One arginine stands in a field of lysines, and that is where I want you to look first. It lies on a helix of our target, a rubrerythrin diiron-binding domain-containing protein, with greasy side chains and more positive charge around it. Rubrerythrins are best known as iron proteins that help microbes cope with oxidative stress.

The target chain reads: MAYNFSADEIFEMAKQIERNGVIFYRQAADSIEAAKEKSFLLGLSAMEESHERIFEQMQKELAGQEKESQVFDPMEEAVLYLKALADTRIFFKKETPKNNMKEILKSAIEAEKESIVFYLGMKEMVKGEVGKKRVDGIIKEEMSHIRLLSGKLMENK

The binder we start from, a small helical protein of 87 residues, reads: DEKKELEKKYKTFKKKYKKVKEFFEKLLDDDDDDDDDDEYLLKTLNDFFYIIEKKYEEDFGSEDKSDKELLLEMIEYYEEWLEELTE

Here is the predicted structure of the unmutated complex.
Amino acid sequence: MAYNFSADEIFEMAKQIERNGVIFYRQAADSIEAAKEKSFLLGLSAMEESHERIFEQMQKELAGQEKESQVFDPMEEAVLYLKALADTRIFFKKETPKNNMKEILKSAIEAEKESIVFYLGMKEMVKGEVGKKRVDGIIKEEMSHIRLLSGKLMENK
Amino acid sequence: DEKKELEKKYKTFKKKYKKVKEFFEKLLDDDDDDDDDDEYLLKTLNDFFYIIEKKYEEDFGSEDKSDKELLLEMIEYYEEWLEELTE
Repeated sequence: MAYNFSADEIFEMAKQIERNGVIFYRQAADSIEAAKEKSFLLGLSAMEESHERIFEQMQKELAGQEKESQVFDPMEEAVLYLKALADTRIFFKKETPKNNMKEILKSAIEAEKESIVFYLGMKEMVKGEVGKKRVDGIIKEEMSHIRLLSGKLMENK
Repeated sequence: DEKKELEKKYKTFKKKYKKVKEFFEKLLDDDDDDDDDDEYLLKTLNDFFYIIEKKYEEDFGSEDKSDKELLLEMIEYYEEWLEELTE
């Protein structure tokens, strides 16, 4: 069975993942009283917001024919994988853990890992070196988030 | 050439990962059960090693230069992360 995804649909999914991340980090920050930890989480929320804007700009730069005529018959594994992960309600838990920094950090690490997997698959559908480099940049920033989150987890022992 | 360089980088990456994995496994064996954060970090390290391993398997023969460039950058980031976790 073959599925068709337009580039426009893939960018909508990416933007929704980032919106969910913004909300996750803001809600987590609201539940934490310690100023240093709150500021750390708000910083991550701002980075996720920046990623959403990058995807929105990339989406606006799509040519008309790319938006409408980019019906592709992708390799089944890549498309099915993207579709299974594209339900943005799964990438970040329905409920943000509250007032528990360790659980917030662990939940965030899982969500960032799933975002990286989605963006690795998404890159296969992005055309042109400029677009691919933008997706690469976002993947690297998501990896840096996991490094930061892991460091915070070590601090809260 | 590029394939030989990538293969060397990947072999070095695997050696570094195995050493850090053993470090965490010894830490978990020697400590009380209160170190579930270390167990979670080891799980995360293993998950990312798997991601990079799969990307290597997919991209080793790829003609797309950007795929290999990203793989090399992911390996470098992961190696820096390993160093921070064992400081």

The arginine is Arg147. The target's lysines at this site include Lys102, Lys106, Lys113, Lys123 and Lys140, and between them run Ile109, Ile116, Leu120, Ile139, Met143, Ile146 and Leu153. The binder lays its second and third helices across this surface, acids towards the lysines and hydrophobic side chains towards the grease. Everything that follows, structures and verdicts alike, is computed: the calls on binding are predictions about the interface, and no experiment stands behind them. Each mutant is judged against the incumbent, the best design so far.

We begin with Phe48Trp and Glu73Val together. Phe48, on the binder's second helix, packs against the target's Lys113, Ile116, Met143 and Ile146. Glu73, on the third helix, packs on Lys140 and forms a salt bridge with it. Flag on this pair: possible affinity loss, so the incumbent stays. Trp48 keeps the same neighbours, while Val73 still touches Lys140 but has no charge to offer it. That lost salt bridge may contribute, though the pair cannot tell us how much is due to the larger ring.

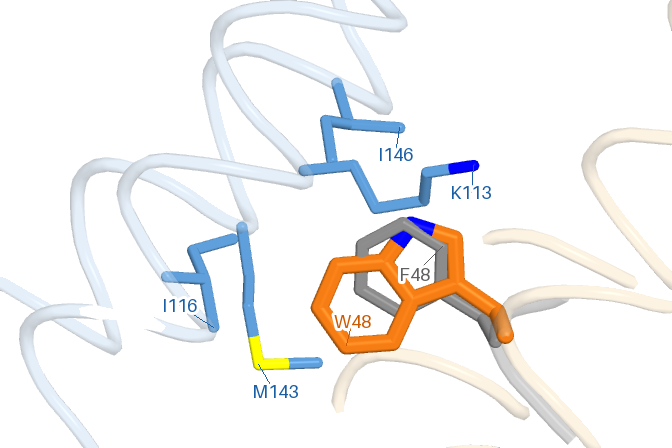
Close-up of Phe48Trp, with the old side chain in gray, the new one in orange, and the target's Lys113, Ile116, Met143 and Ile146 in blue. In every panel, a dashed line is a polar contact in that particular model; the discussion ignores those that don't recur across predictions.

Next, Glu84Lys, by itself. Glu84 sits near the end of the binder's third helix, in a salt bridge with the target's Arg147. Adding Glu84Lys to the binder should make binding weaker, by prediction, and the incumbent stays. The salt bridge is gone, and Lys84 has only a faint contact with Met154. The likely reason is charge: a positive side chain now sits where a negative one had faced an arginine.

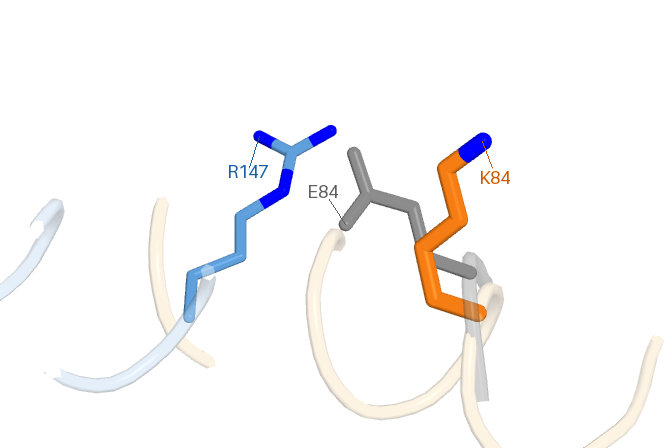
Close-up of Glu84Lys, with the target's Arg147.

Now Asp67Asn, also alone. Asp67 lies at the start of the third helix. It forms a salt bridge with the target's Lys123, but it also sits close to Glu124, a like charge. Incorporating Asp67Asn is predicted to boost affinity, and this mutant becomes the incumbent. Asn67 hydrogen-bonds to both Lys123 and Glu124. A neutral, polar side chain probably suits a spot with a positive and a negative neighbour, since it removes the repulsion and can still hydrogen-bond.

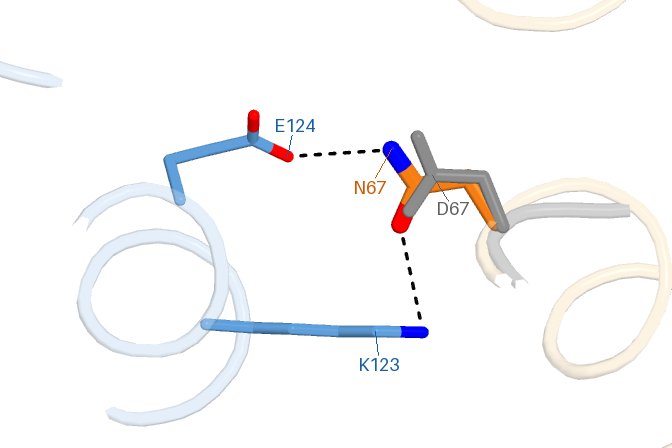
Close-up of Asp67Asn, with the target's Lys123 and Glu124.

With Asn67 in place, we try Leu70Phe. Leu70 is one turn along the third helix, packed on the target's Asp136 and Ile139. Predicted affinity for the Leu70Phe variant goes down, and the incumbent stays. Phe70 does reach its old neighbours and Lys140 as well, but elsewhere Ser66 loses its hydrogen bonds to Lys123, and Glu73 no longer packs on Lys140. Perhaps the bulkier ring disturbs the contacts around it.

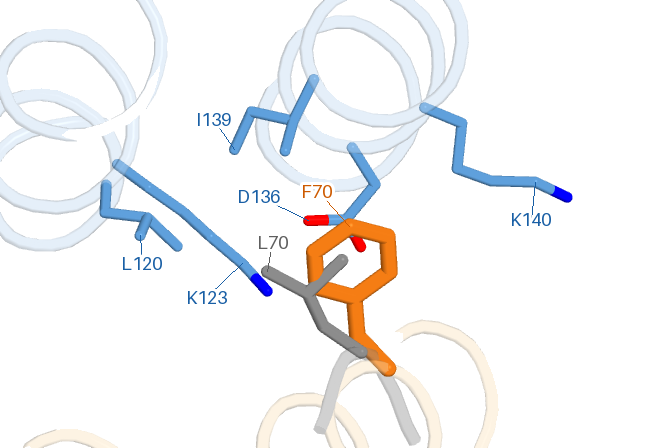
Close-up of Leu70Phe, with the target's Leu120, Lys123, Asp136, Ile139 and Lys140.

Three replacements come together now: Asp37Met, Ser66Arg and Asn67His. Asp37, at the start of the second helix, packs on Lys102 and forms salt bridges with Lys102 and Lys106. Ser66 hydrogen-bonds to Lys123 through both its backbone and its side chain, and Asn67 bonds to Lys123 and Glu124. The triple form of the binder is predicted to grip the target far less tightly, and the incumbent stays. The model settles on no reliable placement, so there are no new contacts to read. Swapping an acid for a neutral residue and a serine for an arginine, both beside lysines, is a plausible culprit, but the three are not separated.

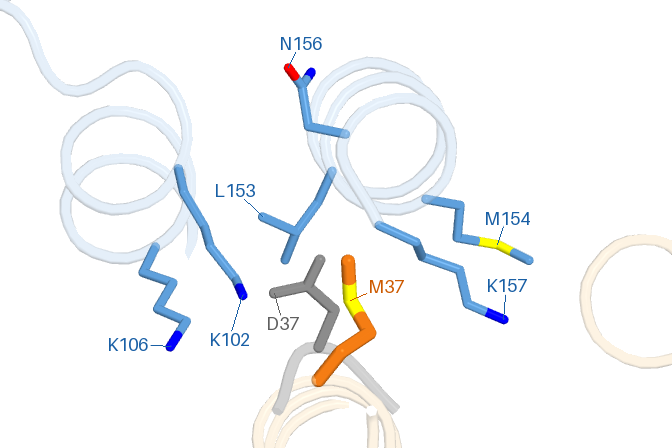
Close-up of Asp37Met, with the target's Lys102, Lys106, Leu153, Met154, Asn156 and Lys157.

Next, Tyr40Phe with Leu70Val. Tyr40, on the second helix, packs on the target's Lys106 and Ile109, and its side chain hydrogen-bonds to the backbone of Lys106 and to Glu110. Leu70 packs on Asp136 and Ile139, as before. Flag on this pair: possible affinity loss, and a large one, so the incumbent stays. Phe40 keeps Lys106 and Ile109 and adds Leu153, without the hydrogen bonds. Val70 touches Lys123 and Asp136 but loses Ile139, as a shorter side chain might. Which replacement does the harm is not something this mutant can say.

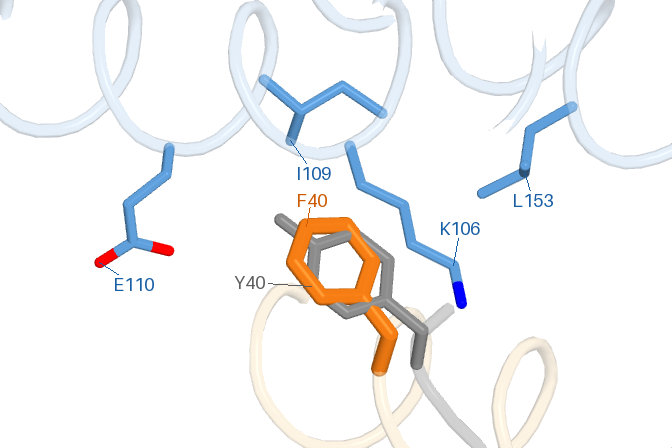
Close-up of Tyr40Phe, with the target's Lys106, Ile109, Glu110 and Leu153.

Now Leu41Asp and Leu85Ile. Leu41, on the second helix, packs on the target's Ser150, Leu153 and Met154. Leu85, near the end of the third, makes only light contact with Ser150 and Met154. Adding both to the binder should make binding much weaker, by prediction, and the incumbent stays. Again there is no dependable pose. A charge placed against Leu153 and Met154 is the more obvious suspect, since leucine to isoleucine is a mild change, but that is inference.

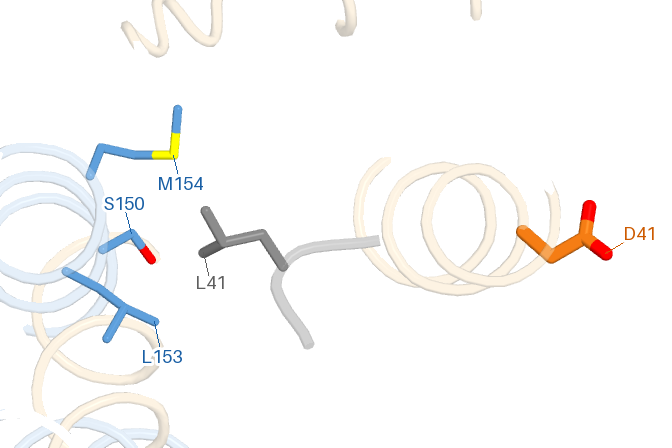
Close-up of Leu41Asp, the variant laid onto the earlier design's pose, with the target's Ser150, Leu153 and Met154.

Another triple: Asp37Glu, Phe48Gln and Leu70Met. In the incumbent, Asp37 bridges Lys102 and Lys106, Phe48 packs among Lys113, Ile116, Met143 and Ile146, and Leu70 rests on Asp136 and Ile139. Incorporating all three is predicted to reduce affinity, and the incumbent stays. Glu37 keeps its salt bridge with Lys102 but not Lys106. Gln48 only grazes its old neighbours, while Met70 holds its own and adds Lys140. A polar side chain at 48, facing hydrophobic residues, may be part of the cost.

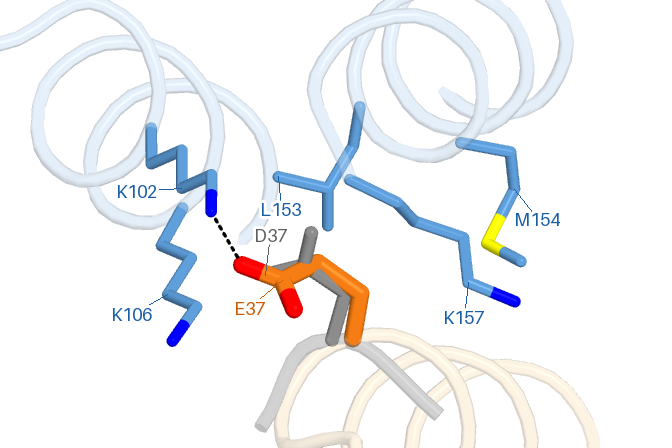
Close-up of Asp37Glu, with the target's Lys102, Lys106, Leu153, Met154 and Lys157.

Position 48 again, this time alone: Phe48Tyr. The phenylalanine has the same neighbours as before, Lys113, Ile116, Met143 and Ile146. Predicted affinity for the Phe48Tyr variant goes down, and the incumbent stays. Tyr48 still packs on Ile116, Met143 and Ile146 but lets go of Lys113. The added hydroxyl finds no hydrogen bond to the target here, so the likely cost is a polar group in a mostly greasy place.

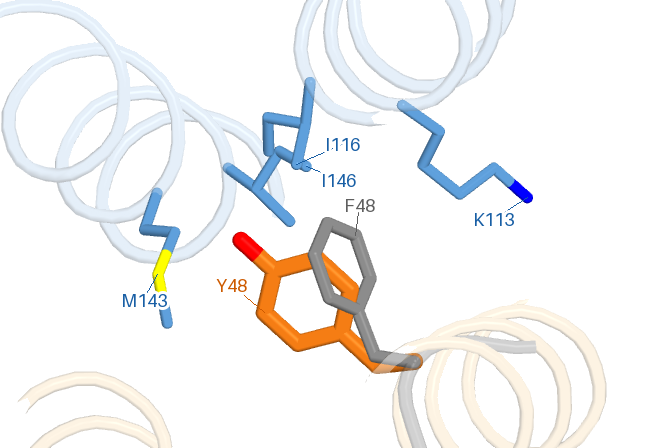
Close-up of Phe48Tyr, with the target's Lys113, Ile116, Met143 and Ile146.

Next come Asp35Glu, Lys43Met and Glu84Arg. Asp35, in a loop, has no steady contact with the target. Lys43, on the second helix, forms a salt bridge with Glu110, though it also lies near Lys113. Glu84 is bridged to Arg147. This triple form is predicted to grip the target far less tightly, and the incumbent stays. Met43 has no steady contact, and Arg84 packs on Arg147, like charge against like. Lost salt bridges at both 43 and 84 would fit the result, but their shares remain unknown.

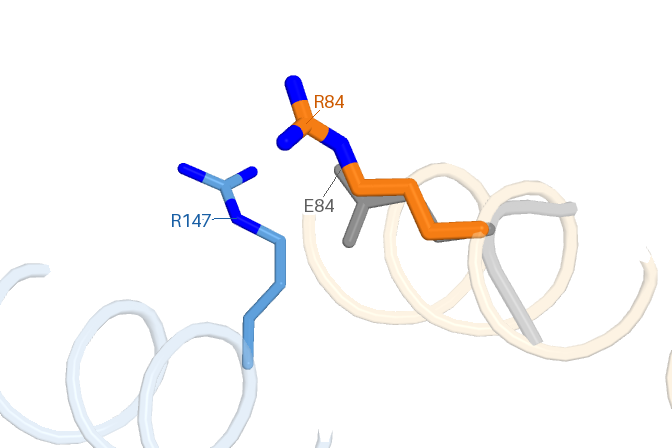
Close-up of Glu84Arg, with the target's Arg147.

Now Leu45Met with Trp81Phe. Leu45, on the second helix, has no steady target contact. Trp81, on the third, packs on Ile146, Arg147 and Ser150. Flag on this pair: possible affinity loss, and the incumbent stays. Met45 still touches nothing steadily, and Phe81 keeps Arg147 and Ser150 but not Ile146. The smaller ring may simply cover less, though the pair leaves that open.

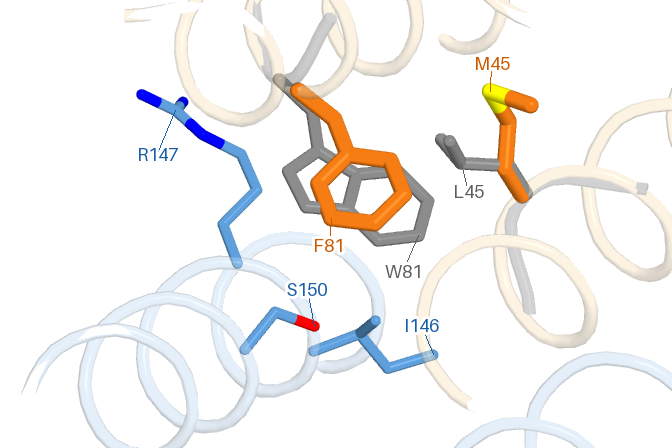
Close-up of Trp81Phe and Leu45Met, with the target's Ile146, Arg147 and Ser150.

Three more together: Asp37Ile, Leu70Asn and Glu80Gln. Asp37 is the residue bridged to Lys102 and Lys106, Leu70 packs on Asp136 and Ile139, and Glu80, on the third helix, packs on Arg147 and forms a salt bridge with it. Adding these to the binder should make binding much weaker, by prediction, so the incumbent stays. Ile37 packs on Lys102, Leu153 and Lys157 without any salt bridge, Asn70 loses Ile139, and Gln80 hydrogen-bonds to Arg147. Charge and greasy contact are both given up, and the mutant does not say which matters more.

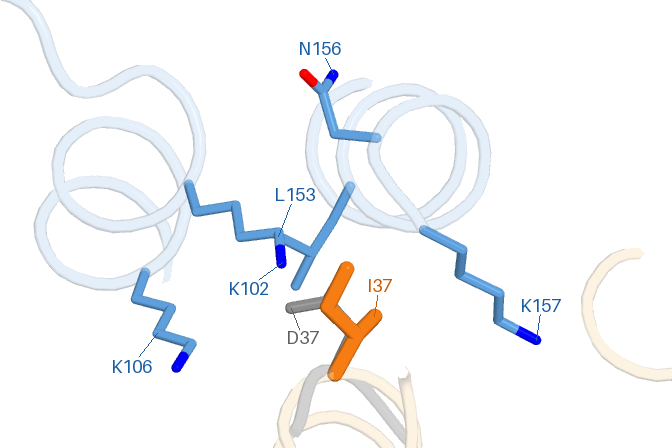
Close-up of Asp37Ile, with the target's Lys102, Lys106, Leu153, Asn156 and Lys157.

Next, Asp37Trp, Asp38Trp and Trp81Glu. Asp37 pairs with Lys102 and Lys106, its neighbour Asp38 forms a salt bridge with Lys157, and Trp81 packs on Ile146, Arg147 and Ser150. Incorporating all three is predicted to reduce affinity severely, and the incumbent stays. No trustworthy pose emerges. The replacements take acids away from lysines, which may well hurt, but nothing here isolates them from the change at 81.

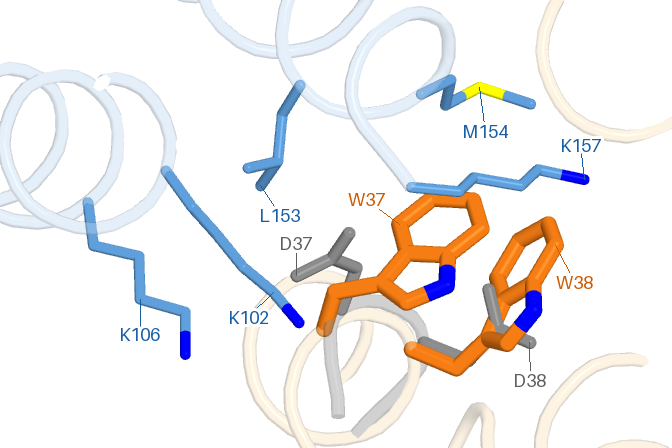
Close-up of Asp37Trp and Asp38Trp, with the target's Lys102, Lys106, Leu153, Met154 and Lys157.

Now Tyr40Phe, Phe48Leu and Trp81Phe in one mutant. Tyr40 packs on Lys106 and Ile109 and hydrogen-bonds to Glu110 and the backbone of Lys106. Phe48 sits among Lys113, Ile116, Met143 and Ile146, and Trp81 on Ile146, Arg147 and Ser150. Predicted affinity for this triple variant goes up, and it becomes the incumbent, carrying all three forward. Phe40 packs on Lys106, Ile109, Glu110 and Leu153. Leu48 keeps only Ile146, and Phe81 keeps Arg147 and Ser150. Contacts are lost as well as gained, so they don't really explain the gain, and no single replacement can claim it.

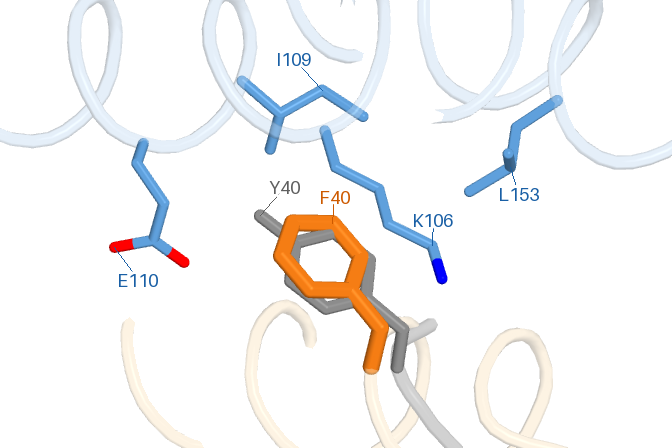
Close-up of Tyr40Phe, with the target's Lys106, Ile109, Glu110 and Leu153.

On that background, Asp59Tyr and Glu80Ala. Asp59, late in the second helix, has no steady target contact in the incumbent, and Glu80 forms a salt bridge with Arg147. The double form is predicted to grip the target more tightly, and it takes over as the incumbent. Tyr59 hydrogen-bonds to Glu124, while Ala80 has little left to do with Arg147. An uncharged tyrosine probably suits an acidic neighbour better than an aspartate does, but the credit belongs to the pair.

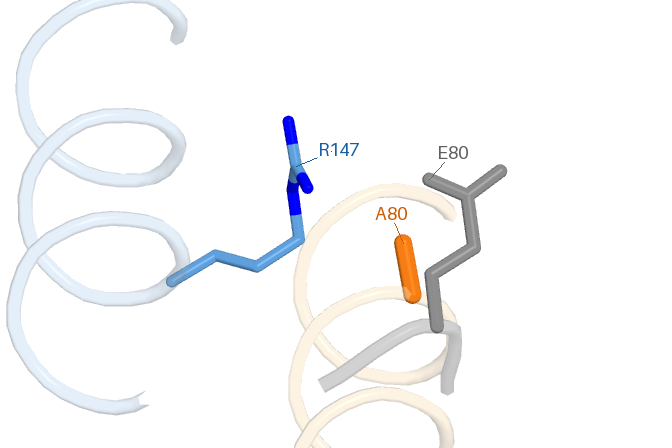
Close-up of Glu80Ala, with the target's Arg147.

Next, Met74Val, alone. Met74, midway along the third helix, packs on the target's Leu120, Ile139 and Met143. Flag on Met74Val: possible affinity loss, a large one, and the incumbent stays. Val74 holds on to Met143 only, and Phe81 also loses Ile146. The shorter side chain probably leaves the hydrophobic patch poorly filled.

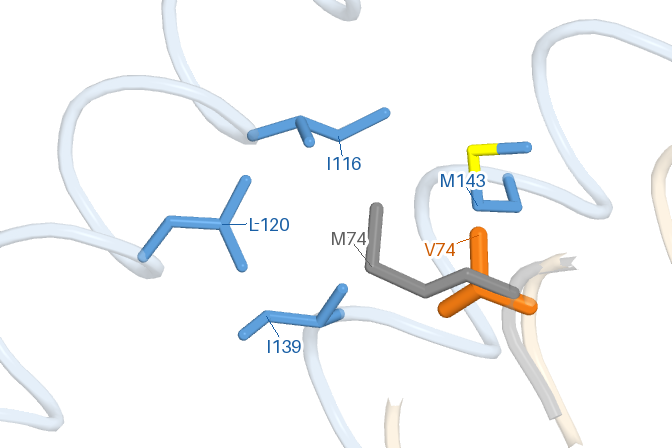
Close-up of Met74Val, with the target's Ile116, Leu120, Ile139 and Met143.

Now Glu69Gln, also alone. Glu69, on the third helix, forms a salt bridge with the target's Lys133. Adding Glu69Gln to the binder should make binding no different, by prediction, and the incumbent stays. Gln69 has no steady contact. The salt bridge disappears at little predicted cost, which suggests that it contributes little here.

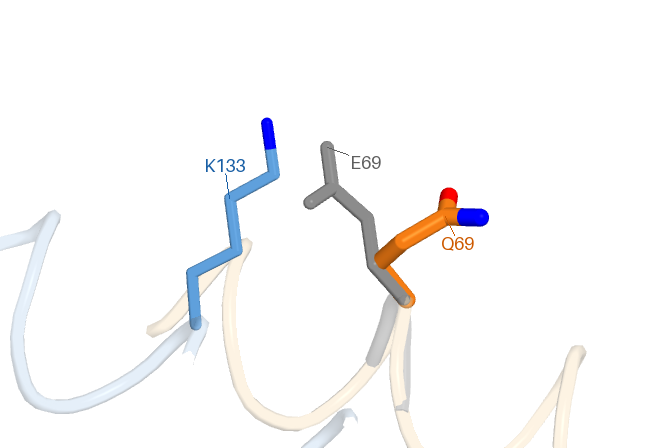
Close-up of Glu69Gln, with the target's Lys133.

And now Lys55Val, Asp64Asn and Leu70Phe. Lys55, on the second helix, packs on Leu120. Asp64, in the loop between the helices, has no steady contact, and Leu70 packs on Lys123, Asp136 and Ile139. Incorporating all three is predicted to reduce affinity sharply, and the incumbent stays. Val55 still packs on Leu120, and Phe70 reaches Leu120 but loses Lys123. Nearby, the hydrogen bonds of Tyr59 to Glu124 and of Ser66 to Lys123 vanish. The bulk of Phe70 may be involved, but it has company.

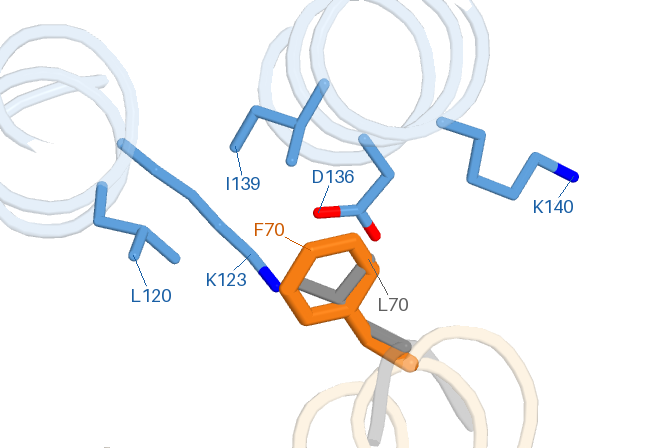
Close-up of Leu70Phe, with the target's Leu120, Lys123, Asp136, Ile139 and Lys140.

That leaves the double mutant with Tyr59 and Ala80 as the overall best, predicted to be far better than the start. It differs from the starting binder by Tyr40Phe, Phe48Leu, Asp59Tyr, Asp67Asn, Glu80Ala and Trp81Phe.

The final binder reads: DEKKELEKKYKTFKKKYKKVKEFFEKLLDDDDDDDDDDEFLLKTLNDLFYIIEKKYEEYFGSEDKSNKELLLEMIEYYEAFLEELTE

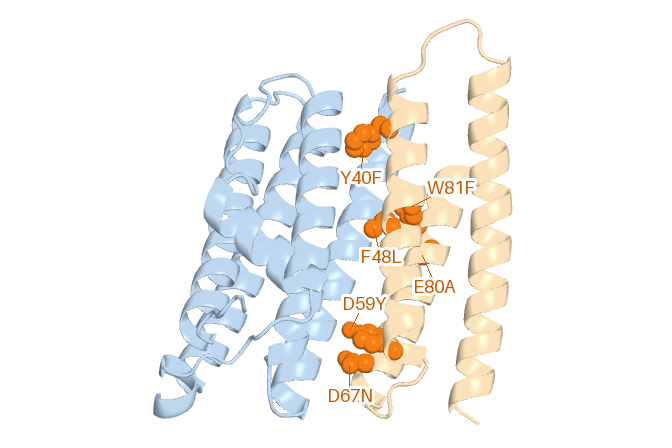
The whole final complex, target in pale blue and binder in pale orange, with the side chains that differ from the start shown as orange spheres.

So what does this target want from a binder? The predictions favor acids where the lysines and the arginine are. Asp37 faces Lys102 and Lys106, Asp38 faces Lys157, Asp47 faces Lys113, and Glu73 faces Lys140. Every mutant that changed 37 lost, though always with other changes alongside. At 84, keep the glutamate for Arg147: lysine lost on its own, and arginine lost in company. Not every charge matters equally, since Glu69 could go at no clear cost, and Glu80 gave way to alanine within a winning pair.

Where the target turns acidic, around Glu124, the predictions favor neutral polar side chains. Asn67 earned its place alone, and Tyr59 arrived with Ala80. Lys43, opposite Glu110, is worth keeping, though its loss was only tested in a group.

Along the middle, the need is for hydrophobic side chains of the right size. Met74 is the firmest case, because valine alone cost a great deal. Leucine suits 70: phenylalanine lost alone, and valine, methionine and asparagine lost in groups. Keep 41 greasy as well, with the caution that aspartate there was tried alongside another change. At 48, tyrosine lost to phenylalanine directly, and leucine came in with Phe40 and Phe81. Those three are best treated as a set, since Phe40 and Phe81 each also appeared in losing combinations.

What to avoid, then, is positive charge facing Arg147, polar groups against the greasy strip, and the assumption that a bigger side chain fills a gap better. All of this is what the model favors, and whether the binder truly holds its target is still to be tested.